# Side-chain swaps in a minibinder against a MarR family regulator

The target was a MarR family transcriptional regulator.

Target sequence: MHPLGQPPRHEAIDRKPSNTKPIGYWLNRTDKALTRYMNAMLAEFGLTRTAWQVLNVVKEAPQAADAEVLATLTANATVATLTAAIETVIADGWAGRPEPGRLTLTEHGRTRLANVAERIHAFRELSTAGITHDEYRTAVTVLERMTHNLENEAGL

Starting binder: EKIRLSPDELRAFRDLSRKNPRFFREYFGVDPSDPAALSAEALRLTPDQLELFRRQRRVMEFFLGYDR

Here is the predicted structure of the unmutated complex.
């Protein structure tokens, strides 16, 4: 009485309940999802990410010199890209020139930028739905500690 | 006169200076590739420099949440 030549048995192999993927797999996927969603949301306002960054620098430093805006963002984009973004945000009415070579948000720009910030807040809430504050804080802390360990060991 | 950074601000200064070395060299006269320039003893800021640093910190940390 022996069950021998059994039919193929298939467990749902992909149904493993644990975190079998390394953290880098999820870091890459999460980063791509955040980037895609953020770019799509900014595009609804007619903004590239670079233009968004320019506006936030101007918001924090009213009447900032163009040179300061460029220097602040030089790690993020080329000078050519940043210069084009500055001209675009002026042309589209987000910012203006209180005097040559300086930038400030227009009243319209301040209002619209606040609306963008509200959309970003809603996006952040969506992306963390069902995640407790403690879980989120722990994840951020772990990533920060890992980053410091790696940058210290790599001499970076 | 010149103000010593708190431990938290010193840590942030070091981190941000590595991310944007040109800005920190130009506006603070600090070469981030020189560890001595980033020491607690060497980093003292005028009130104007401290305000600039705090503003720069707010902007760059904001982007860290949206750029990655």
């Amino acid at each position: 009485m022996h069950p021998l030549g059994q039919p193929p048995r298939h467990e749902a192999i992909d149904r493993k309940p644990s975190n079998t993927k390394p953290i880098g797999y999820w870091l890459n996927r999460t980063d791509k999802a955040l980037t895609r969603y953020m770019n799509a949301m900014l595009a609804e306002f007619g903004l590239t990410r670079t233009a968004w960054q320019v506006l936030n620098v101007v918001k924090e430093a009213p009447q900032a010199a163009d040179a300061e805006v460029l220097a602040t963002l030089t790690a993020n984009a080329t000078v050519a890209t940043l210069t084009a973004a500055i001209e675009t945000v002026i042309a589209d009415g987000w910012a203006g020139r209180p005097e040559p070579g300086r930038l400030t948000l227009t009243e319209h720009g301040r209002t619209r930028l606040a609306n963008v910030a509200e959309r970003i807040h809603a996006f952040r809430e969506l992306s963390t739905a069902g995640i407790t504050h403690d879980e989120y804080r722990t994840a951020v802390t772990v990533l920060e500690r890992m980053t410091h360990n790696l940058e210290n060991e790599a001499g970076l | 006169e010149k103000i010593r950074l708190s431990p938290d601000e010193l840590r942030a200064f070091r981190d941000l200076s590595r991310k944007n070395p040109r800005f920190f060299r130009e506006y603070f006269g600090v070469d981030p590739s020189d560890p001595a320039a980033l020491s607690a003893e060497a980093l003292r800021l005028t009130p104007d420099q401290l305000e600039l640093f705090r503003r720069q910190r707010r902007v760059m940390e904001f982007f860290l949440g949206y750029d990655r």

Every structure and every effect on binding described here was computed, and none was measured.

1. N20S made the binder bind worse than the starting design in the prediction. Asn20, in a binder loop, had hydrogen-bonded to the backbone of target Ala71 and Thr72. The variant could not be placed reliably on the target, so its contacts are unknown, but serine may be too short to stand in for the amide. The starting sequence remained the working design.

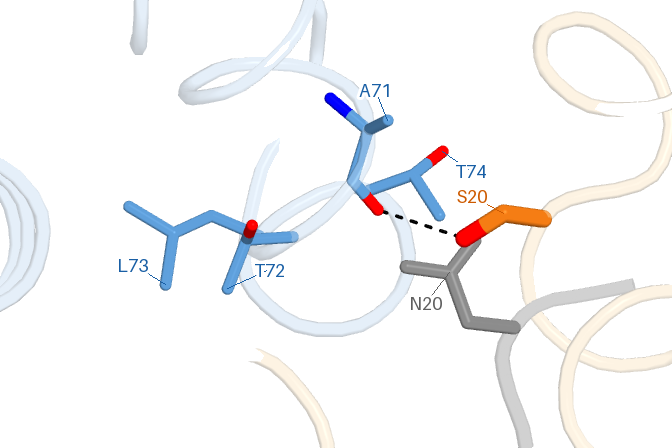
N20S near target Ala71, Thr72, Leu73 and Thr74, with the old side chain gray, the new one orange and target residues blue. The close-ups each come from a single predicted structure, whose polar contacts are dashed; the text follows the consensus of the predictions, so the two can differ.

2. For K19Y, the computed verdict was improved binding. Lys19, in the binder's first helix, had only grazed target Ala75, whereas the tyrosine lay against it and hydrogen-bonded to target Asn76. A ring with a polar tip seems well suited to a methyl group beside an amide. Although binder Arg68 lost its salt bridge to target Asp31, this variant became the working design.

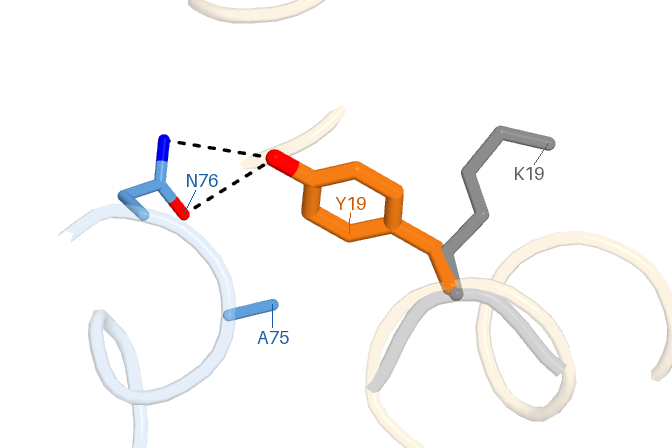
K19Y beside target Ala75 and Asn76.

3. Carrying V59K, the binder was predicted to interact far more weakly than the working design. Val59, in the binder's third helix, had nestled against target Val57 and Glu60. A lysine might have been expected to pair with that glutamate, but no dependable model of the complex emerged. Probably a long, charged side chain could not be accommodated where the compact valine had sat.

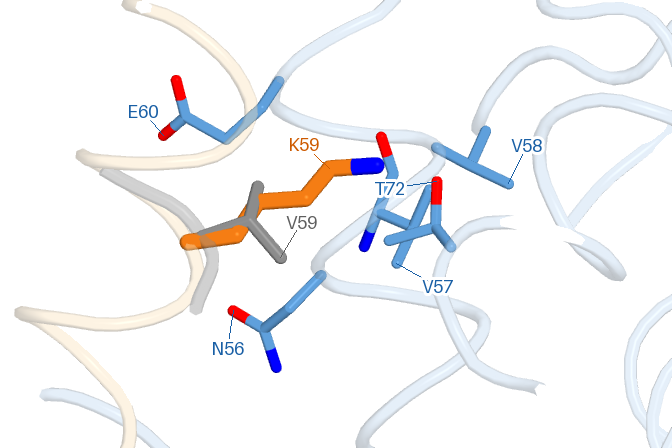
V59K laid onto the earlier design's pose, among target Asn56, Val57, Glu60 and Thr72.

4. With R55K, the complex was expected to form less readily. Binder Arg55, a helical turn before Val59, had rested against target Glu60 and Ala61 while forming a salt bridge with Glu68. Lysine kept the charge but only brushed target Glu60, which suggests that arginine's reach and broad guanidinium group mattered too.

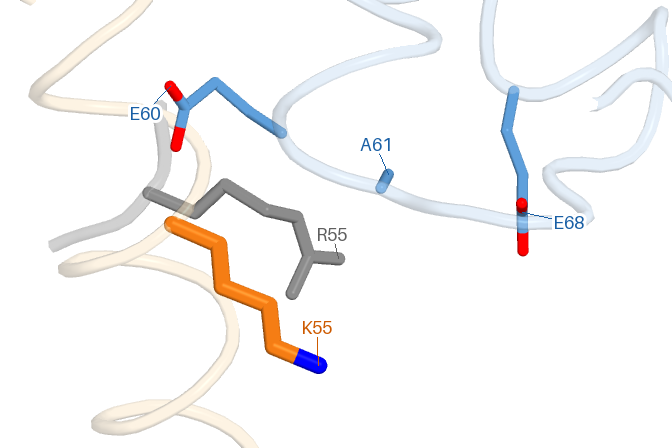
R55K with target Glu60, Ala61 and Glu68.

5. R58A weakened the modelled binding. Arg58, also in the binder's third helix, had formed a salt bridge with target Glu60, and alanine left only a marginal contact there. The missing charge pair is the simplest explanation, since a methyl group has little to offer a carboxylate.

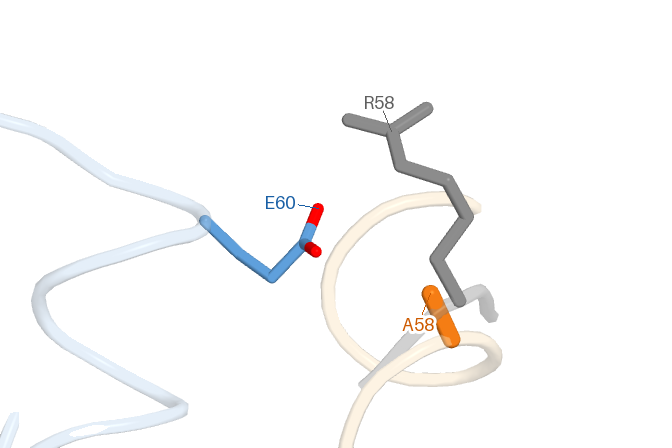
R58A beside target Glu60.

6. R18L made predicted binding worse. In the working design, Arg18 reached from the binder's first helix to form a salt bridge with target Glu151, and it also lay against target Leu156 and hydrogen-bonded to its backbone. Leucine kept no consistent contact. This end of the target apparently suited a long, positive hydrogen-bond donor better than a hydrophobic group.

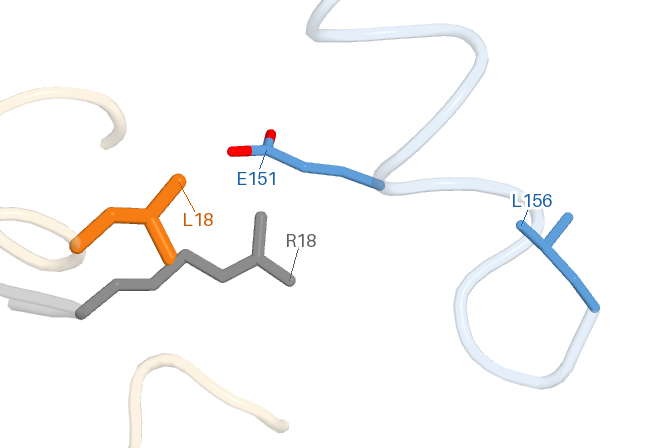
R18L with target Glu151 and Leu156.

7. For R58S, the prediction was weaker binding than the working design's. Like alanine, serine gave up the salt bridge and scarcely reached target Glu60. A small polar group was thus no remedy, and binder position 58 probably needed arginine's length, its charge or both.

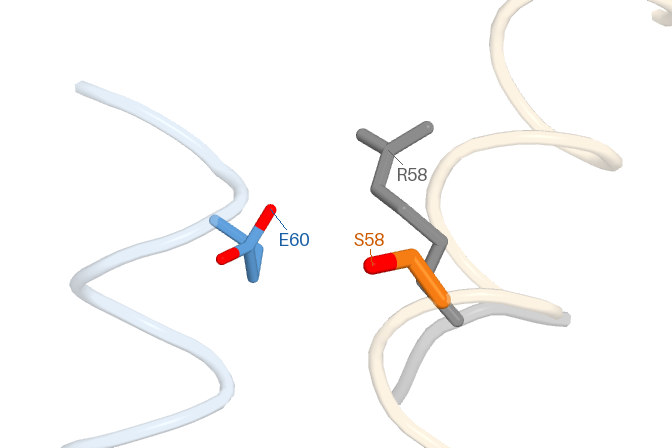
R58S beside target Glu60.

8. Carrying F63I, the binder formed a far stronger predicted interaction. Phe63, in its third helix, had contacted target Trp52, Gln53, Asn56, Val57 and Leu73. Isoleucine kept to Trp52, Gln53 and Asn56, while binder Val59 settled against target Asn56 and binder Tyr19 against target Asn76. The ring may have been too bulky, so that a smaller aliphatic group let the binder seat better. The swap joined K19Y in the working design.

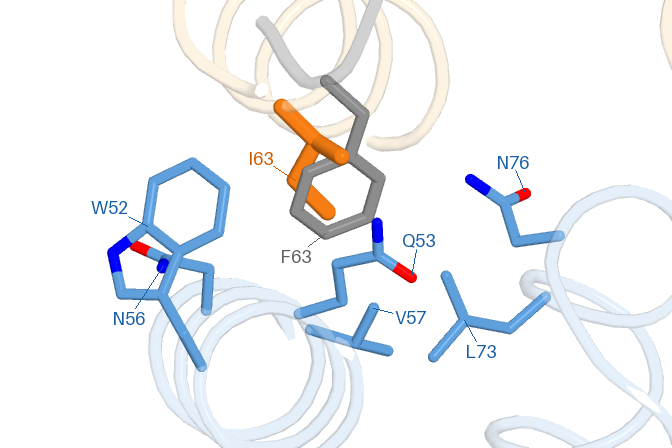
F63I among target Trp52, Gln53, Asn56, Val57, Leu73 and Asn76.

9. With R22Y/I63S/G65Y, the complex was predicted to form less readily. Tyr22, in the binder's second helix, lay against target Ala71 and Thr74, where arginine had only skimmed Thr74, and binder Arg18 gained a salt bridge to target Glu151. Binder loop position 65 traded a faint contact with target Arg124 for one with Trp52. Ser63 hardly engaged the patch that isoleucine had covered, and binder Val59 came away from target Asn56. Losing Ile63 is a plausible cause, but no swap was tested alone.

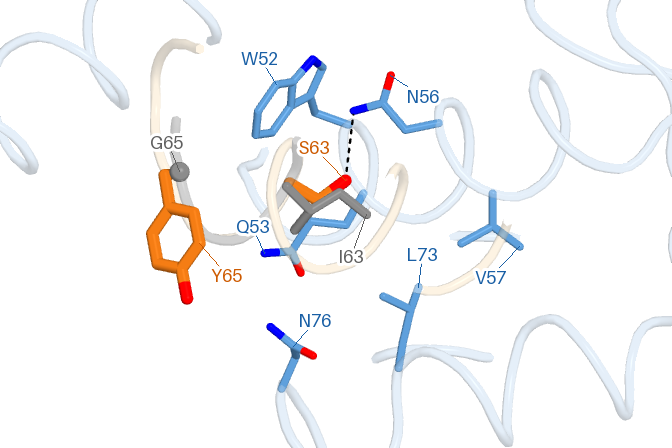
I63S and G65Y with target Trp52, Gln53, Asn56 and Val57.

10. Y66L left computed binding about as it was. Tyr66, in the binder's C-terminal loop, had leaned on target Ile120 and Arg124, whereas leucine only grazed target Leu34. Binder Phe62 picked up target Ile120, perhaps in compensation, and binder Gln56 lost its close fit against target Thr72. The tyrosine looked dispensable, but with nothing gained it stayed.

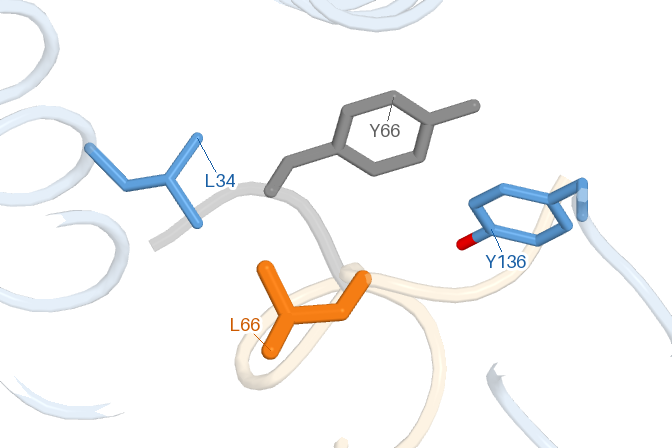
Y66L near target Leu34 and Tyr136, with the old binder laid onto the new pose.

11. F23M made no appreciable difference to predicted binding. Phe23, in the binder's second helix, had covered target Ala71 and Thr72, and methionine held only Ala71. A flexible nonpolar side chain seemed sufficient here, even without a ring. The working design kept Phe23.

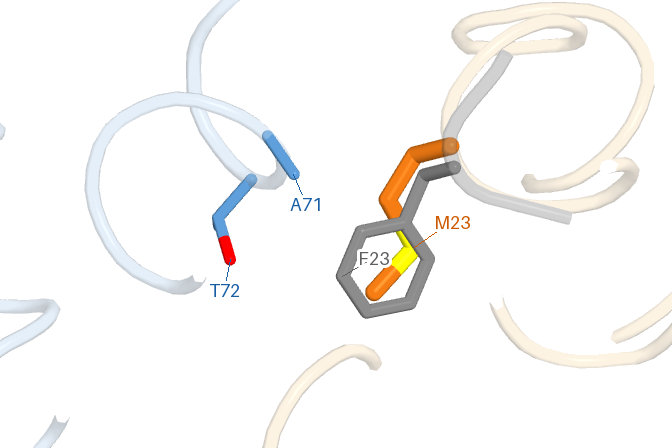
F23M beside target Ala71 and Thr72.

12. For V59Y, the computed verdict was far weaker binding. Tyrosine kept valine's contacts with target Val57 and Glu60 but exchanged Asn56 for Thr72. Binder Tyr19 no longer lay against target Asn76, although binder Arg18 gained a salt bridge to target Glu151. Together with the lysine result, this suggests a tight space in which a larger side chain disturbs the fit.

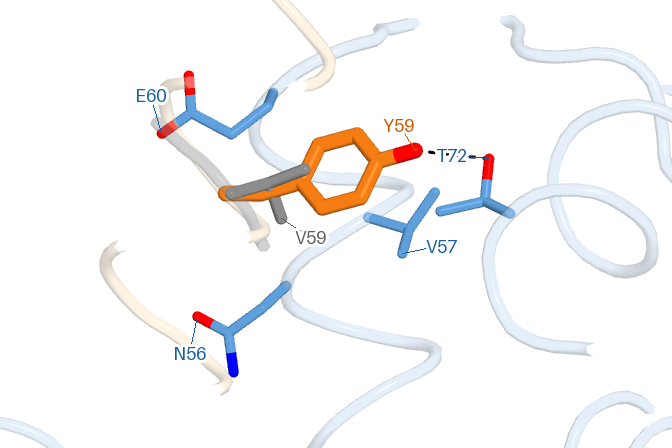
V59Y among target Asn56, Val57, Glu60 and Thr72.

13. Carrying Q56Y/M60Y/R68F, the binder had a weaker modelled interaction than the working design. In its third helix, Tyr56 stayed against target Thr72 but lost glutamine's hydrogen bond. Tyr60 kept methionine's contact with that threonine and added hydrogen bonds to its backbone and to target Asn76, against which it now lay in place of binder Tyr19. Binder Arg68, which in the working design was again paired with target Asp31 and hydrogen-bonded to Thr35, gave way to a ring that only brushed target Asp31, Leu34 and Phe123. Binder Asp15 and Arg18 gained hydrogen bonds to target His148 and the Leu156 backbone, respectively. Such mixed changes do not identify a cause.

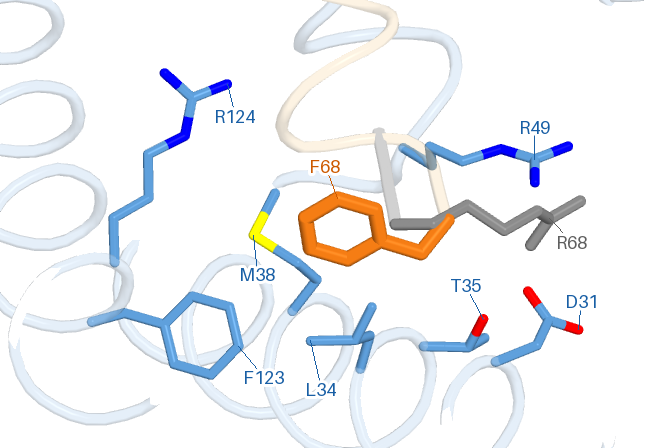
R68F with target Asp31, Leu34, Thr35 and Phe123.

14. With F23R, the complex was expected to form far less readily. Arginine touched target Ala71 and lost Thr72, just as the tolerated methionine had, so that loss alone is an unlikely explanation. This time binder Asn20 also lost its hydrogen bond to the backbone of target Thr72, while binder Tyr66 gained one to target Arg124. A charge at this nonpolar contact may have unsettled the neighbouring binder loop.

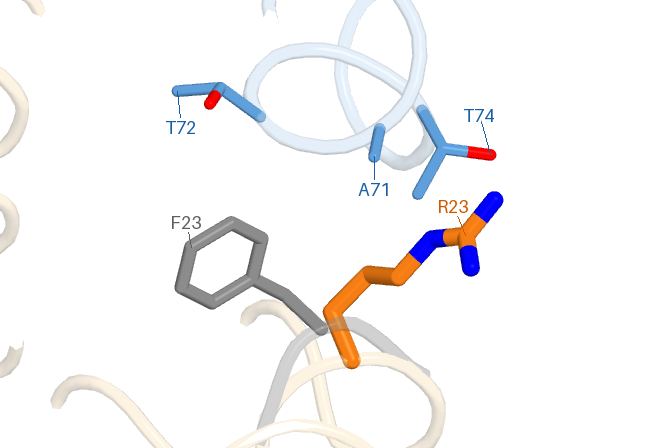
F23R near target Ala71, Thr72 and Thr74.

15. R55Y greatly weakened predicted binding. Tyrosine still rested against target Glu60 and Ala61 and added a hydrogen bond to the backbone of Val57, but it could not replace the salt bridge to Glu68. Binder Arg58 settled against target Glu60, while binder Gln56 and Val59 lost their close fit with target Thr72 and Asn56, respectively. The ring probably both removed a useful charge and shifted the helix.

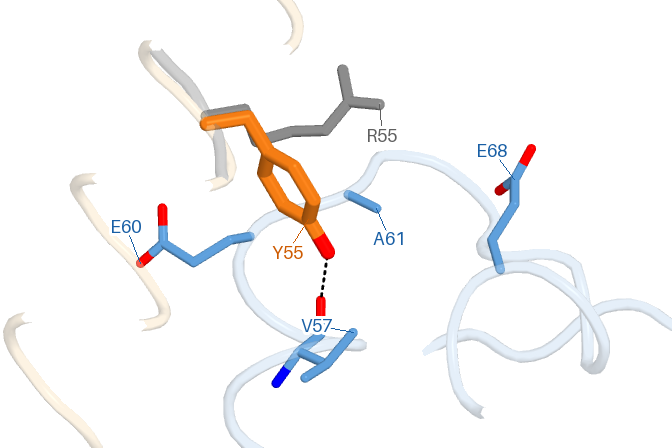
R55Y with target Val57, Glu60, Ala61 and Glu68.

16. D15N/F62W/D67F made the binder bind better in the prediction. In its first helix, Asn15 hydrogen-bonded to target Glu144 and His148, where aspartate, perhaps repelled by the glutamate, had made no lasting contact. In its third helix, Trp62 kept phenylalanine's contacts with target Trp52 and Asn56 and spread onto Ala117, Ile120, His121 and Arg124, adding a hydrogen bond to Asn56 and a backbone hydrogen bond with Arg124. In the binder's tail, Asp67 had formed a salt bridge with target Arg49 and a hydrogen bond with Gln53. Phe67 instead lay among target Leu34, Phe123, Arg124, Thr128 and Tyr136, with a backbone hydrogen bond to Tyr136. Binder Arg68 gained hydrogen bonds to target Thr128 and the backbone of Ile131. Burying more nonpolar surface probably helped, though no single swap can be credited. All three entered the working design.

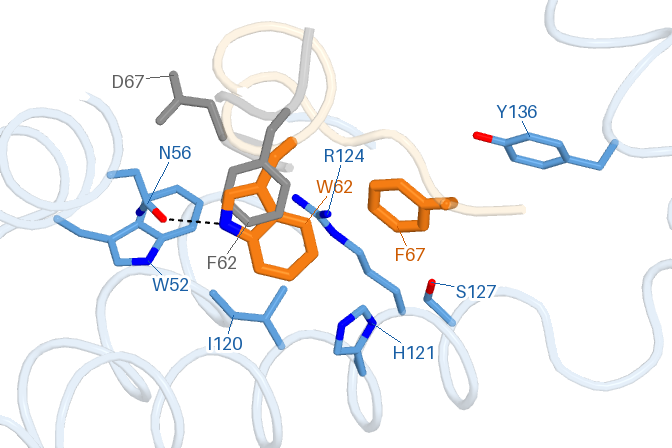
F62W and D67F among target Trp52, Asn56, Ile120, His121, Arg124 and Tyr136.

17. For Y66N, computed binding was essentially unchanged. Binder Tyr66 by now only skimmed target Arg124 and Tyr136, and asparagine found no regular partner. Binder Phe67 and Arg68 lost their hydrogen bonds to target Tyr136 and Thr128, respectively, suggesting that those bonds contributed little. The swap was not kept.

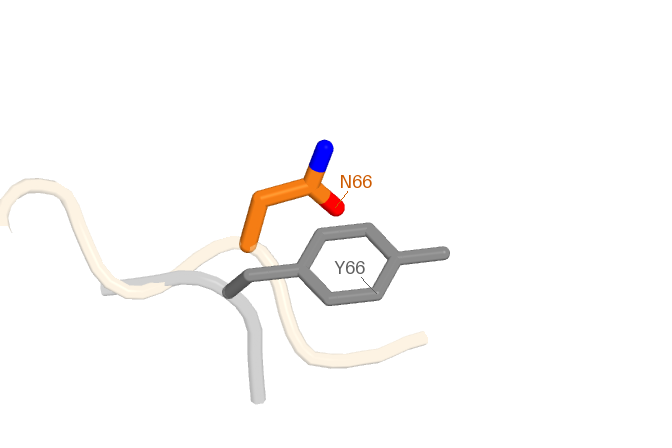
Y66N, with no target residue close enough to be drawn.

18. Carrying Y19I/Y66E/R68L, the binder was predicted to interact far more weakly than the working design. Ile19 lost tyrosine's hold on target Asn76 and scarcely met Ala75, from which binder Asn20 also withdrew. Binder Glu66 made a backbone hydrogen bond with target Arg124, but binder Trp62 lost its own and Phe67 slipped off that arginine. Binder Leu68 left arginine's site at target Thr128, Ile131 and His133 for Leu34, with a backbone hydrogen bond to Tyr136. The earlier gain from K19Y makes losing Tyr19 a likely contributor, although the effects were not separated.

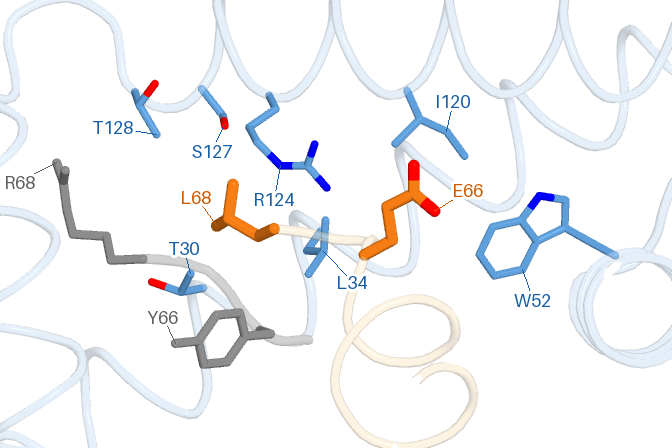
R68L and Y66E near target Leu34, Arg124 and Thr128, with the old binder laid onto the new pose.

The best design was variant 16, which carried D15N/K19Y/F62W/F63I/D67F and was predicted to bind far better than the start.

Final binder: EKIRLSPDELRAFRNLSRYNPRFFREYFGVDPSDPAALSAEALRLTPDQLELFRRQRRVMEWILGYFR

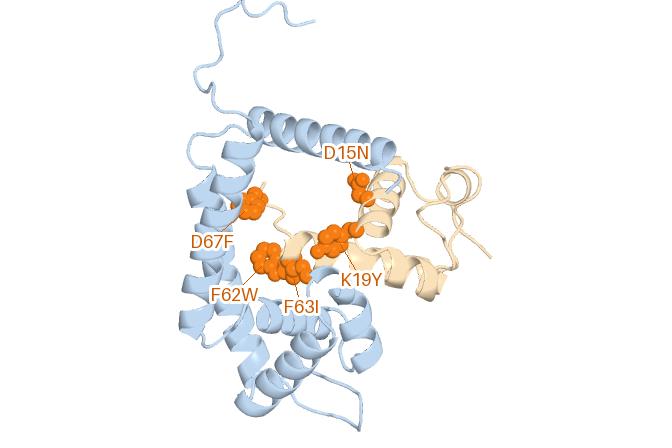
The whole final complex, with the target pale blue, the binder pale orange and side chains that differ from the start as orange spheres.

The predictions favored a binder whose third helix combined charge pairing with a close nonpolar fit. That meant arginines at 55 and 58, facing target Glu68 and Glu60, and compact, branched side chains, Val59 and Ile63, against the target helix running from Trp52 to Glu60. Along target Ala71 to Asn76, they favored a hydrogen-bonding ring at binder position 19, asparagine at 20 to engage the backbone, and a nonpolar residue at 23, either phenylalanine or methionine. Binder Asn15, Trp62 and Phe67 were favored as a set, with the rings extending the interface over target Ile120, Phe123, Arg124 and Tyr136. Arginine was preferable to leucine at binder position 18, although its contacts came and went, while position 66 tolerated both leucine and asparagine.

On the binder, the predictions argued against bulk or charge at 59, a return to phenylalanine at 63, arginine at 23 and shorter side chains at 20 or 58. They also argued against replacing Arg55, even with a lysine of the same charge.